Side-chain changes in a minibinder against a Bacillus Xre-family repressor

The target was the skin element transcriptional repressor of the yqaF-yqaN operon, an Xre-family protein from Bacillus.

Target sequence: MFPDNLKKIRKEKKLTQQYMADKLGISRPAYTAYELGKREPDHNTLIAISNILDVSIDFLLKGRNSIDEQTSRILNDPETLIASRDGEITEEEARELLELILKKGFGKKD

Starting binder sequence: SMSDKEFAALILRYVLAASRRGTSLKLREALLAELEREAPNHPIDQEVFEKVAKFFKRLKDAGGDNVSKKGIKKAFRQLVRDLQ

Predicted complex (target, then binder):
Amino acid sequence: MFPDNLKKIRKEKKLTQQYMADKLGISRPAYTAYELGKREPDHNTLIAISNILDVSIDFLLKGRNSIDEQTSRILNDPETLIASRDGEITEEEARELLELILKKGFGKKD
Amino acid sequence: SMSDKEFAALILRYVLAASRRGTSLKLREALLAELEREAPNHPIDQEVFEKVAKFFKRLKDAGGDNVSKKGIKKAFRQLVRDLQ
């Protein structure tokens, strides 16, 4: 979950909550509210956090399993490809796109 | 470092995230920028990646922050057709 992932990544980078707050231009209590799950960042703040921590938005939102484990699950579990019920794309459409990316983007060239 | 299969999965995840009505234009742009930064580390076909980037442009052109469900589906289906 995002609050726990944020806290874990910050600690792994050996950064203080005060440092994050300063870089974001907010008070430390406002920053701490993100890590406690009392407040959700808007998209601009999410982007800023990913830049400060130097991690992808994907990693920030999904948390840390090994990258290989996360990728294997995505490639082998079509239900994981659907971001949420708010998404406009069906499971079948997502699978079709993945197959095309793998085949055409990374396939053999003759 | 990210494997080629992990990068393919990342592309899909970011296309799906961008395909949500709630995803802002700025977030879509950040997602594409991350893909662009990673792409040189992989032997991805340049034309394929350009079609992925064009999908993000279509969402921006179709309304950006205000893109409709229909506009999203149209852009996605066009990406699929471009890759076929």

All structures and binding outcomes described here were computed predictions, not measurements.

The first candidate carried E6N, in helix 1 of the binder, where the glutamate had rested against the target's I67. As a result of this change, predicted affinity held. The asparagine found no steady partner, which suggested that the contact with I67 had been worth little. The starting design remained the parent, the best design so far, on which the next change was made.

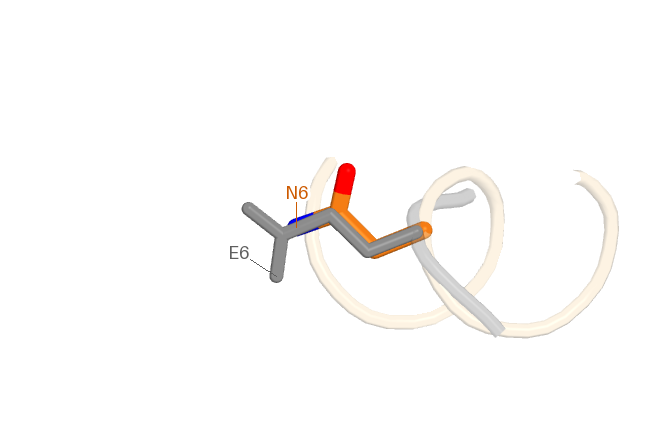
E6N, with the old binder laid onto the new pose, the old side chain gray and the new one orange; target residues, blue in other close-ups, are too distant to be drawn. Here and below, any dashes link polar atoms that lie close in one sampled model; the text goes by what most predictions agree on, which may be fewer bonds.

D45F altered a binder loop residue that lay against the target's G105 and shared a backbone hydrogen bond with it. Compared with the parent, this candidate showed a gain in predicted affinity. The hydrogen bond was gone, but the phenylalanine met the target's I101, G105 and F106, a largely nonpolar patch that probably suited a ring better than a carboxylate. This candidate became the parent.

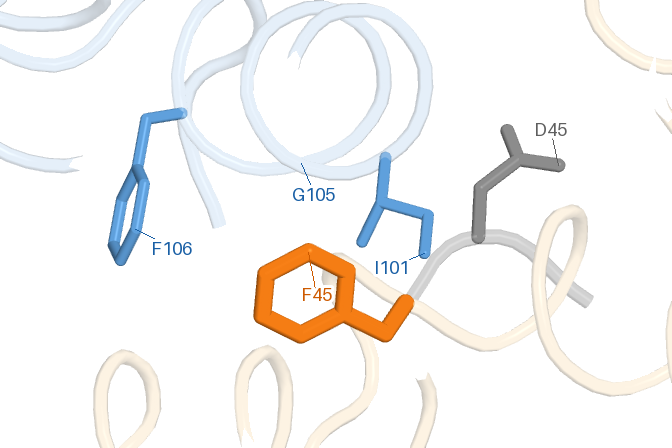
D45F with the target's I101, G105 and F106, the old binder laid onto the new pose.

R13K replaced a helix 1 arginine that, in this parent, formed salt bridges with the target's D77 and E79 and a hydrogen bond with T80. According to the structural model, binding was unaffected. The lysine retained only the pairing with E79, while the binder's R20 gained contacts with the target's D86 and G87, perhaps offsetting the losses. Arginine was kept.

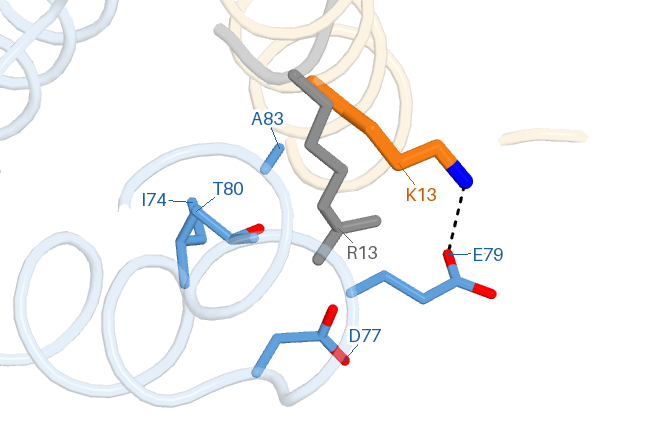
R13K with the target's I74, D77, E79, T80 and A83.

K69R, in helix 4, changed a lysine that leaned on the target's E88. For this change, modeled binding stayed where it was. The arginine added a salt bridge to E88, while the binder's L12 lost touch with the target's A94. The new ion pair apparently brought no net benefit, and the parent stood.

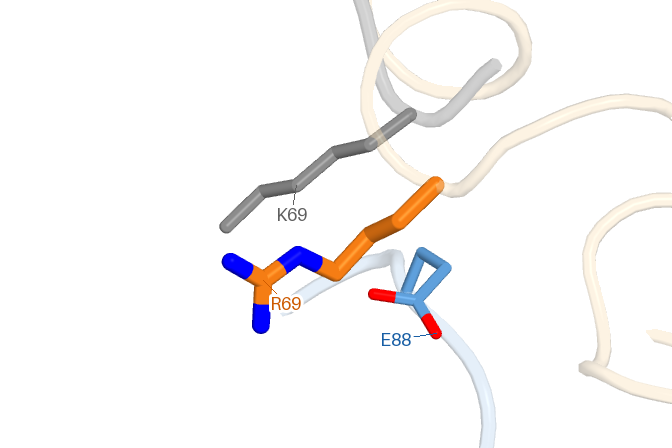
K69R beside the target's E88.

L16S replaced a helix 1 leucine nestled among the target's A83, S84, I89 and A94. Given this change, the candidate was expected to fall short of the parent in binding. The serine only grazed A83 and S84, and the binder's F45 lost contact with the target's F106. A small polar side chain probably left this mostly nonpolar hollow unfilled, and leucine stayed.

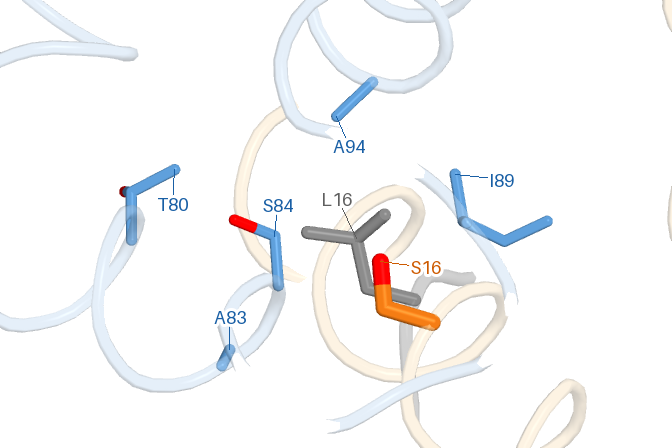
L16S among the target's T80, A83, S84, I89 and A94.

L12V shortened another helix 1 leucine, which touched the target's A94, L97 and L98. Relative to the parent, it produced looser predicted binding. The valine reached L97 and L98 but not A94, and the binder's V80 parted from the target's E96. The site appeared to need the longer reach of leucine, which was retained.

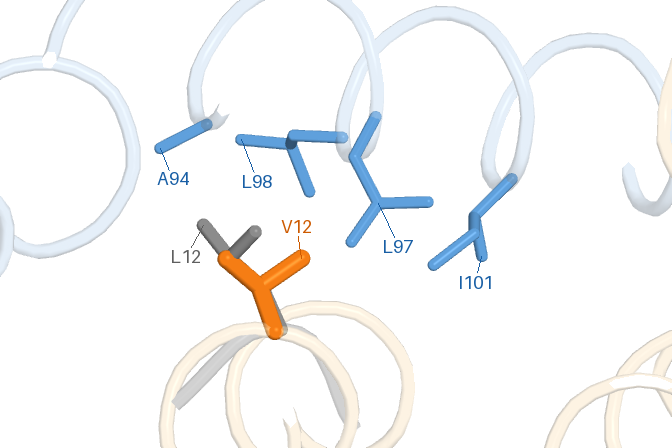
L12V with the target's A94, L97, L98 and I101, the old binder laid onto the new pose.

A17W enlarged a helix 1 alanine that only brushed the target's A83. Following this change, predicted affinity held level. The tryptophan lay against the target's I82 and A83, but broader contact alone was evidently not enough, and the change was not carried forward.

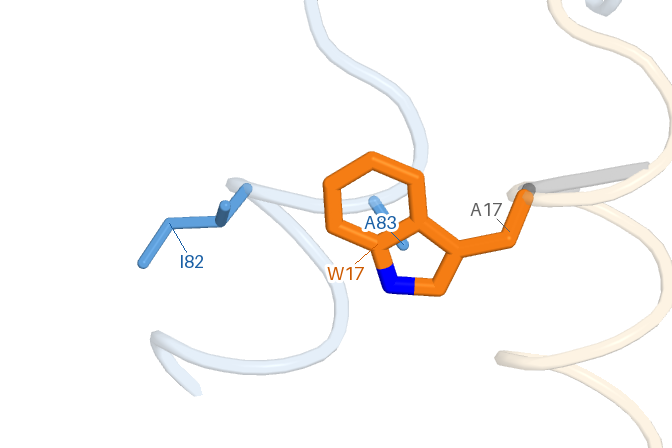
A17W beside the target's I82 and A83.

F76R put a charge in helix 4, where the phenylalanine had contacted the target's I89, E93 and L97. In comparison with the parent, the binder carrying it showed a loss of computed affinity. The arginine kept I89 and formed a salt bridge with E93, but gave up L97. The pose shifted, bringing helix 1 against the target's D58 and T71, while the binder's L12, L16 and K69 lost the target's A94, A83 and E88, respectively. An ion pair probably could not replace the ring's nonpolar packing, and the candidate was dropped.

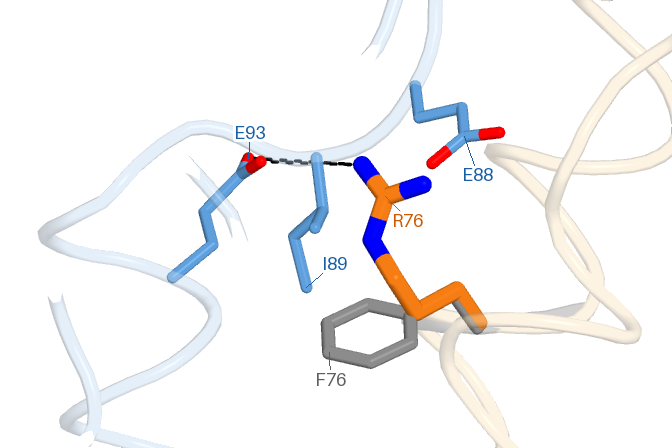
F76R with the target's E88, I89 and E93, the old binder laid onto the new pose.

E47T removed a helix 3 glutamate that formed salt bridges with the target's K104 and K108. In the model, it left binding essentially unaltered. The threonine had no lasting contact, and the binder's L12, I44 and F45 lost some packing, but the backbones of its S19 and L83 gained hydrogen bonds to the target's E88 and K104, respectively. These effects may have cancelled, and the parent was kept.

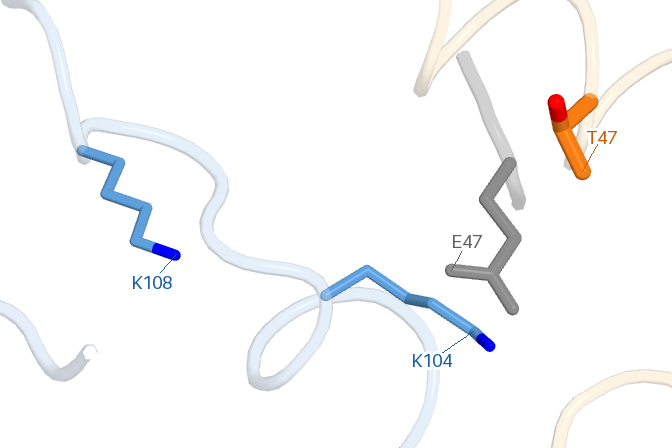
E47T with the target's K104 and K108.

L12H returned to the binder leucine seated against the target's A94, L97 and L98. In this case, predicted binding got far worse. The model could not place the binder reliably, so no new contacts could be assigned. Burying a polar ring in this nonpolar site was presumably much more costly than shortening the side chain to valine. Leucine again stayed.

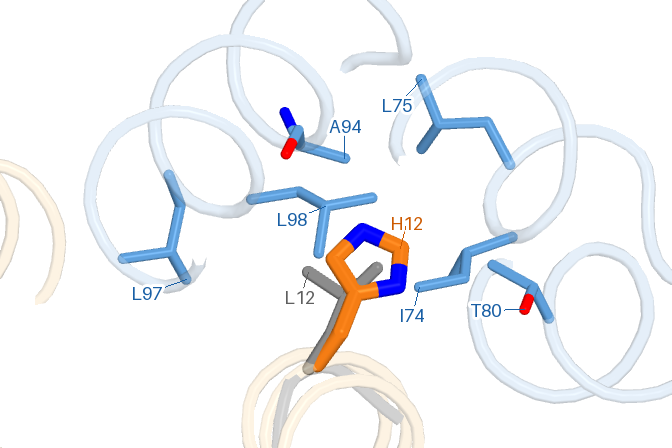
L12H laid onto the parent's pose, with the target's I74, L75, T80, A94, L97 and L98.

A17I offered a different replacement for the binder alanine that skimmed the target's A83. With this change, the candidate was expected to surpass the parent in binding. The isoleucine settled against A83. Since tryptophan had brought no gain, a compact branched side chain probably fitted this spot better than a broad ring. A17I joined D45F in the parent.

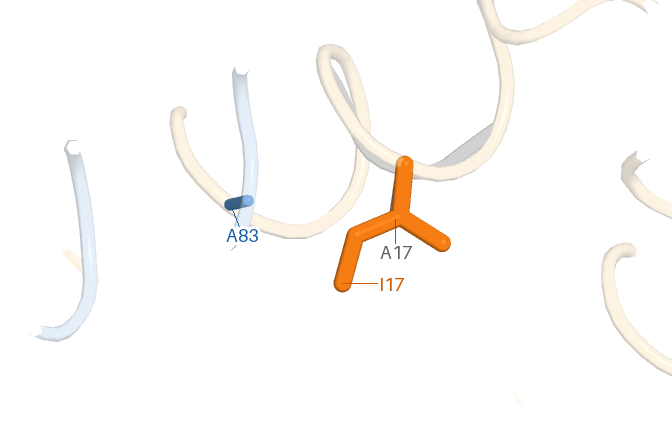
A17I beside the target's A83.

K5E reversed the charge of a helix 1 lysine that sat near the target's R73, also positive. Set against the parent, it produced tighter predicted binding. The glutamate formed a salt bridge with R73 and both touched and hydrogen-bonded to the target's Q70, although the binder's R20 lost its packing against the target's A83. Turning repulsion into attraction was the likely reason, and K5E was carried forward.

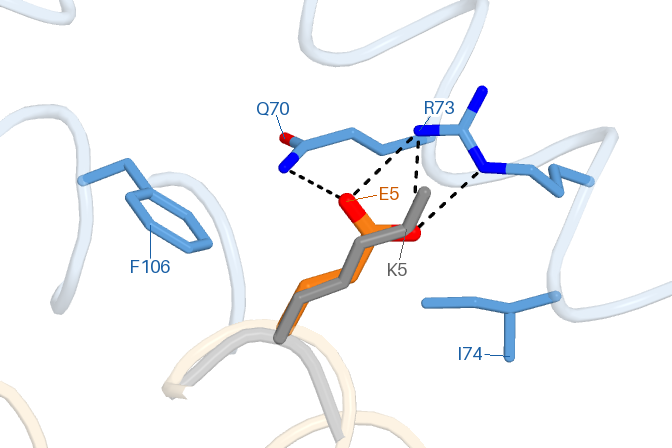
K5E with the target's Q70, R73, I74 and F106.

I72R replaced a helix 4 isoleucine lying against the target's E88. As a result, computed affinity decreased. The arginine formed a salt bridge with E88, and the binder's E5 reached the target's I74. However, the binder's S19 lost its backbone hydrogen bond to E88, its R21 left that same residue, and its D4 left the target's F106. The longer side chain may have disturbed more than it added, and isoleucine was retained.

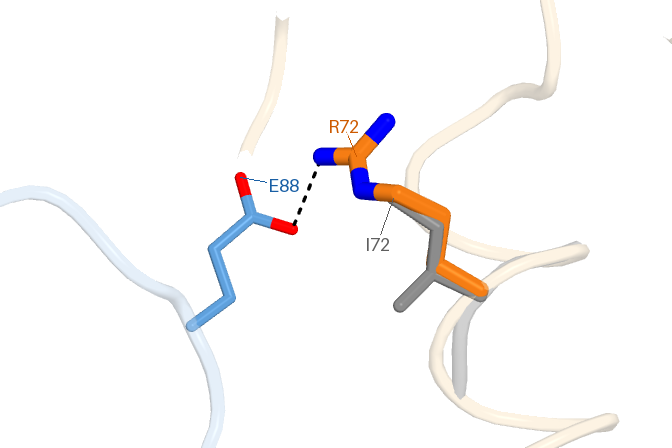
I72R beside the target's E88.

A8I enlarged a helix 1 alanine in faint contact with the target's I101 and L102. Compared with the parent, this binder showed a loss of predicted affinity. The isoleucine pressed against the target's I101, L102 and F106, but the binder's L12 lost the target's L97. The extra bulk possibly propped the helix away from its seat, and alanine stayed.

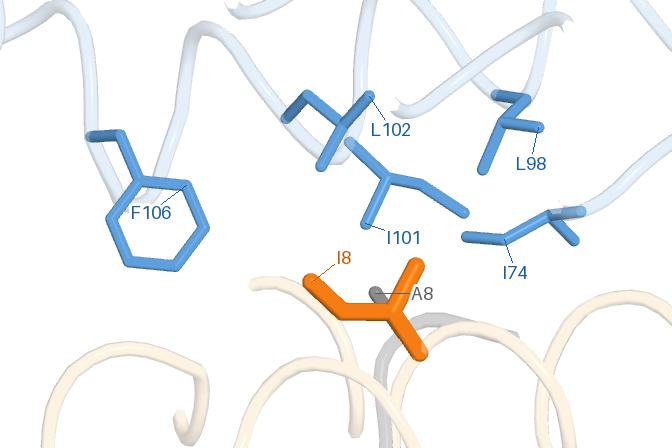
A8I among the target's I74, L98, I101, L102 and F106.

F76Y added a hydroxyl to the binder ring that rested on the target's I89, E93 and L97. According to the model, it left binding unaffected. The tyrosine preserved those contacts and hydrogen-bonded to the backbone of E93. Taken with F76R, this suggested that the aromatic ring mattered more than an added polar bond. The parent was unchanged.

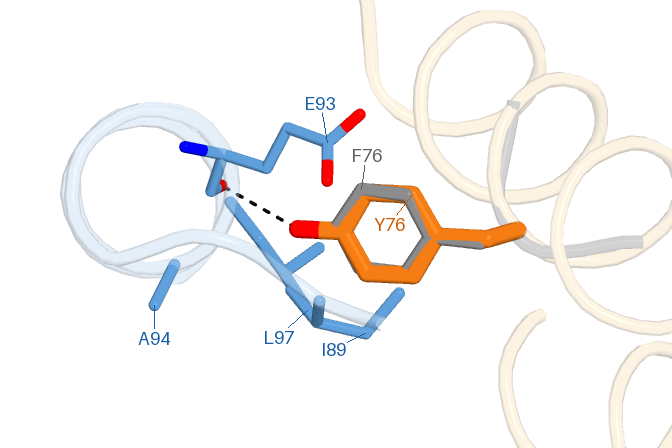
F76Y with the target's I89, E93, A94 and L97.

I11P placed a proline in helix 1, where the isoleucine scarcely reached the target's I101. Here, predicted binding stayed about where it was. The proline was similarly marginal, and the binder's E5 lost its polar bonds to the target's Q70 and R73. The contacts did not explain why this loss, or proline's tendency to break helices, carried no clear cost. The change was not adopted.

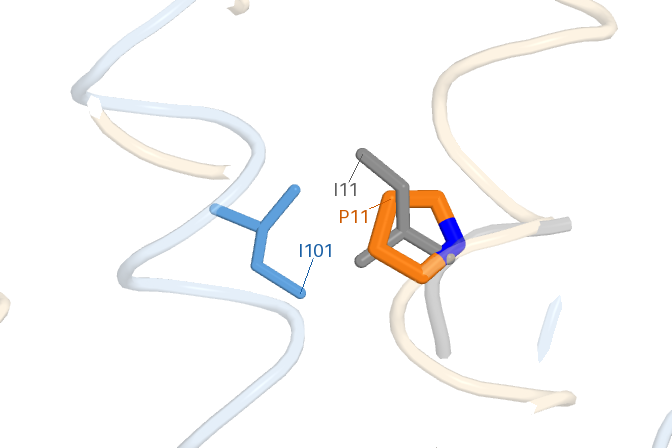
I11P near the target's I101.

D4N neutralized a helix 1 aspartate that touched the target's F106. Given this change, the candidate was expected to equal the parent in binding. The similarly shaped asparagine made the same contact, so charge seemed unimportant there. Aspartate was kept.

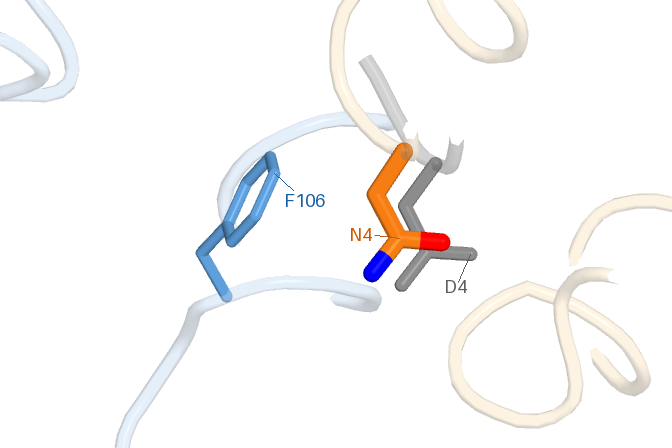
D4N beside the target's F106.

I44D introduced a charge at a binder loop position that lay against the target's G105 and F106. Relative to the parent, it produced equivalent modeled binding. The aspartate touched the target's K109 instead, and the nearby opposite charge may have made up for the lost packing. The parent stood.

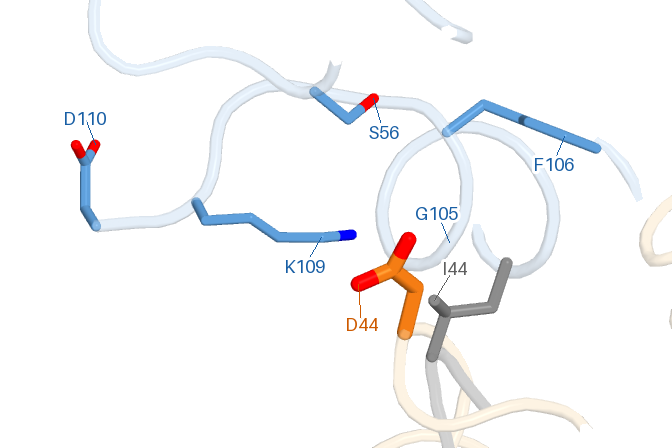
I44D with the target's S56, G105, F106, K109 and D110.

I17V trimmed the binder isoleucine that rested against the target's A83. After this change, predicted affinity held. The valine still met A83, consistent with a preference for a compact branched side chain, and isoleucine remained in place.

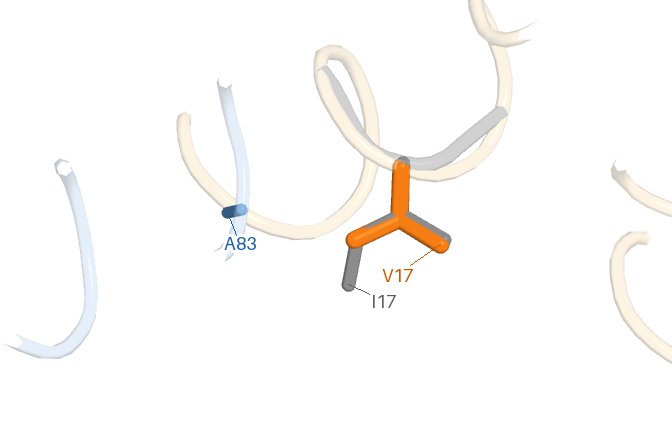
I17V beside the target's A83.

The best design overall carried K5E/A17I/D45F. It was predicted to bind far better than the starting design, with a confidently modeled interface.

Final binder sequence: SMSDEEFAALILRYVLIASRRGTSLKLREALLAELEREAPNHPIFQEVFEKVAKFFKRLKDAGGDNVSKKGIKKAFRQLVRDLQ

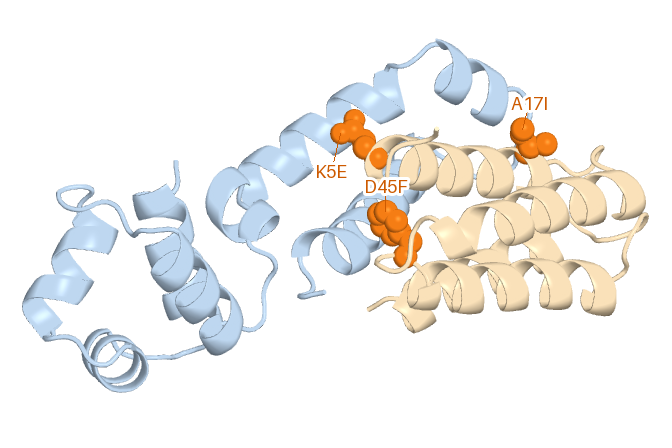
The whole final complex, with the target pale blue, the binder pale orange and the side chains changed by K5E/A17I/D45F as orange spheres.

Against this target, the predictions favored a well-fitted nonpolar core. On the binder, this meant leucine at position 12 against the target's A94, L97 and L98, leucine at 16 against its A83, S84 and I89, and phenylalanine or tyrosine at 76 against its I89, E93 and L97. Around that core, they favored phenylalanine at binder position 45, over the target's I101, G105 and F106, isoleucine or valine at 17, beside its A83, and glutamate at 5, facing its Q70 and R73. Binder positions 4, 6, 11, 13, 44, 47 and 69 each tolerated the substitution tried.

The predictions disfavored shorter or polar side chains at binder positions 12 and 16, added bulk at 8, and arginine at 72 or 76. A new salt bridge improved predicted binding where it replaced a pairing of like charges, but accompanied a loss where it took the place of a nonpolar side chain already seated on the target.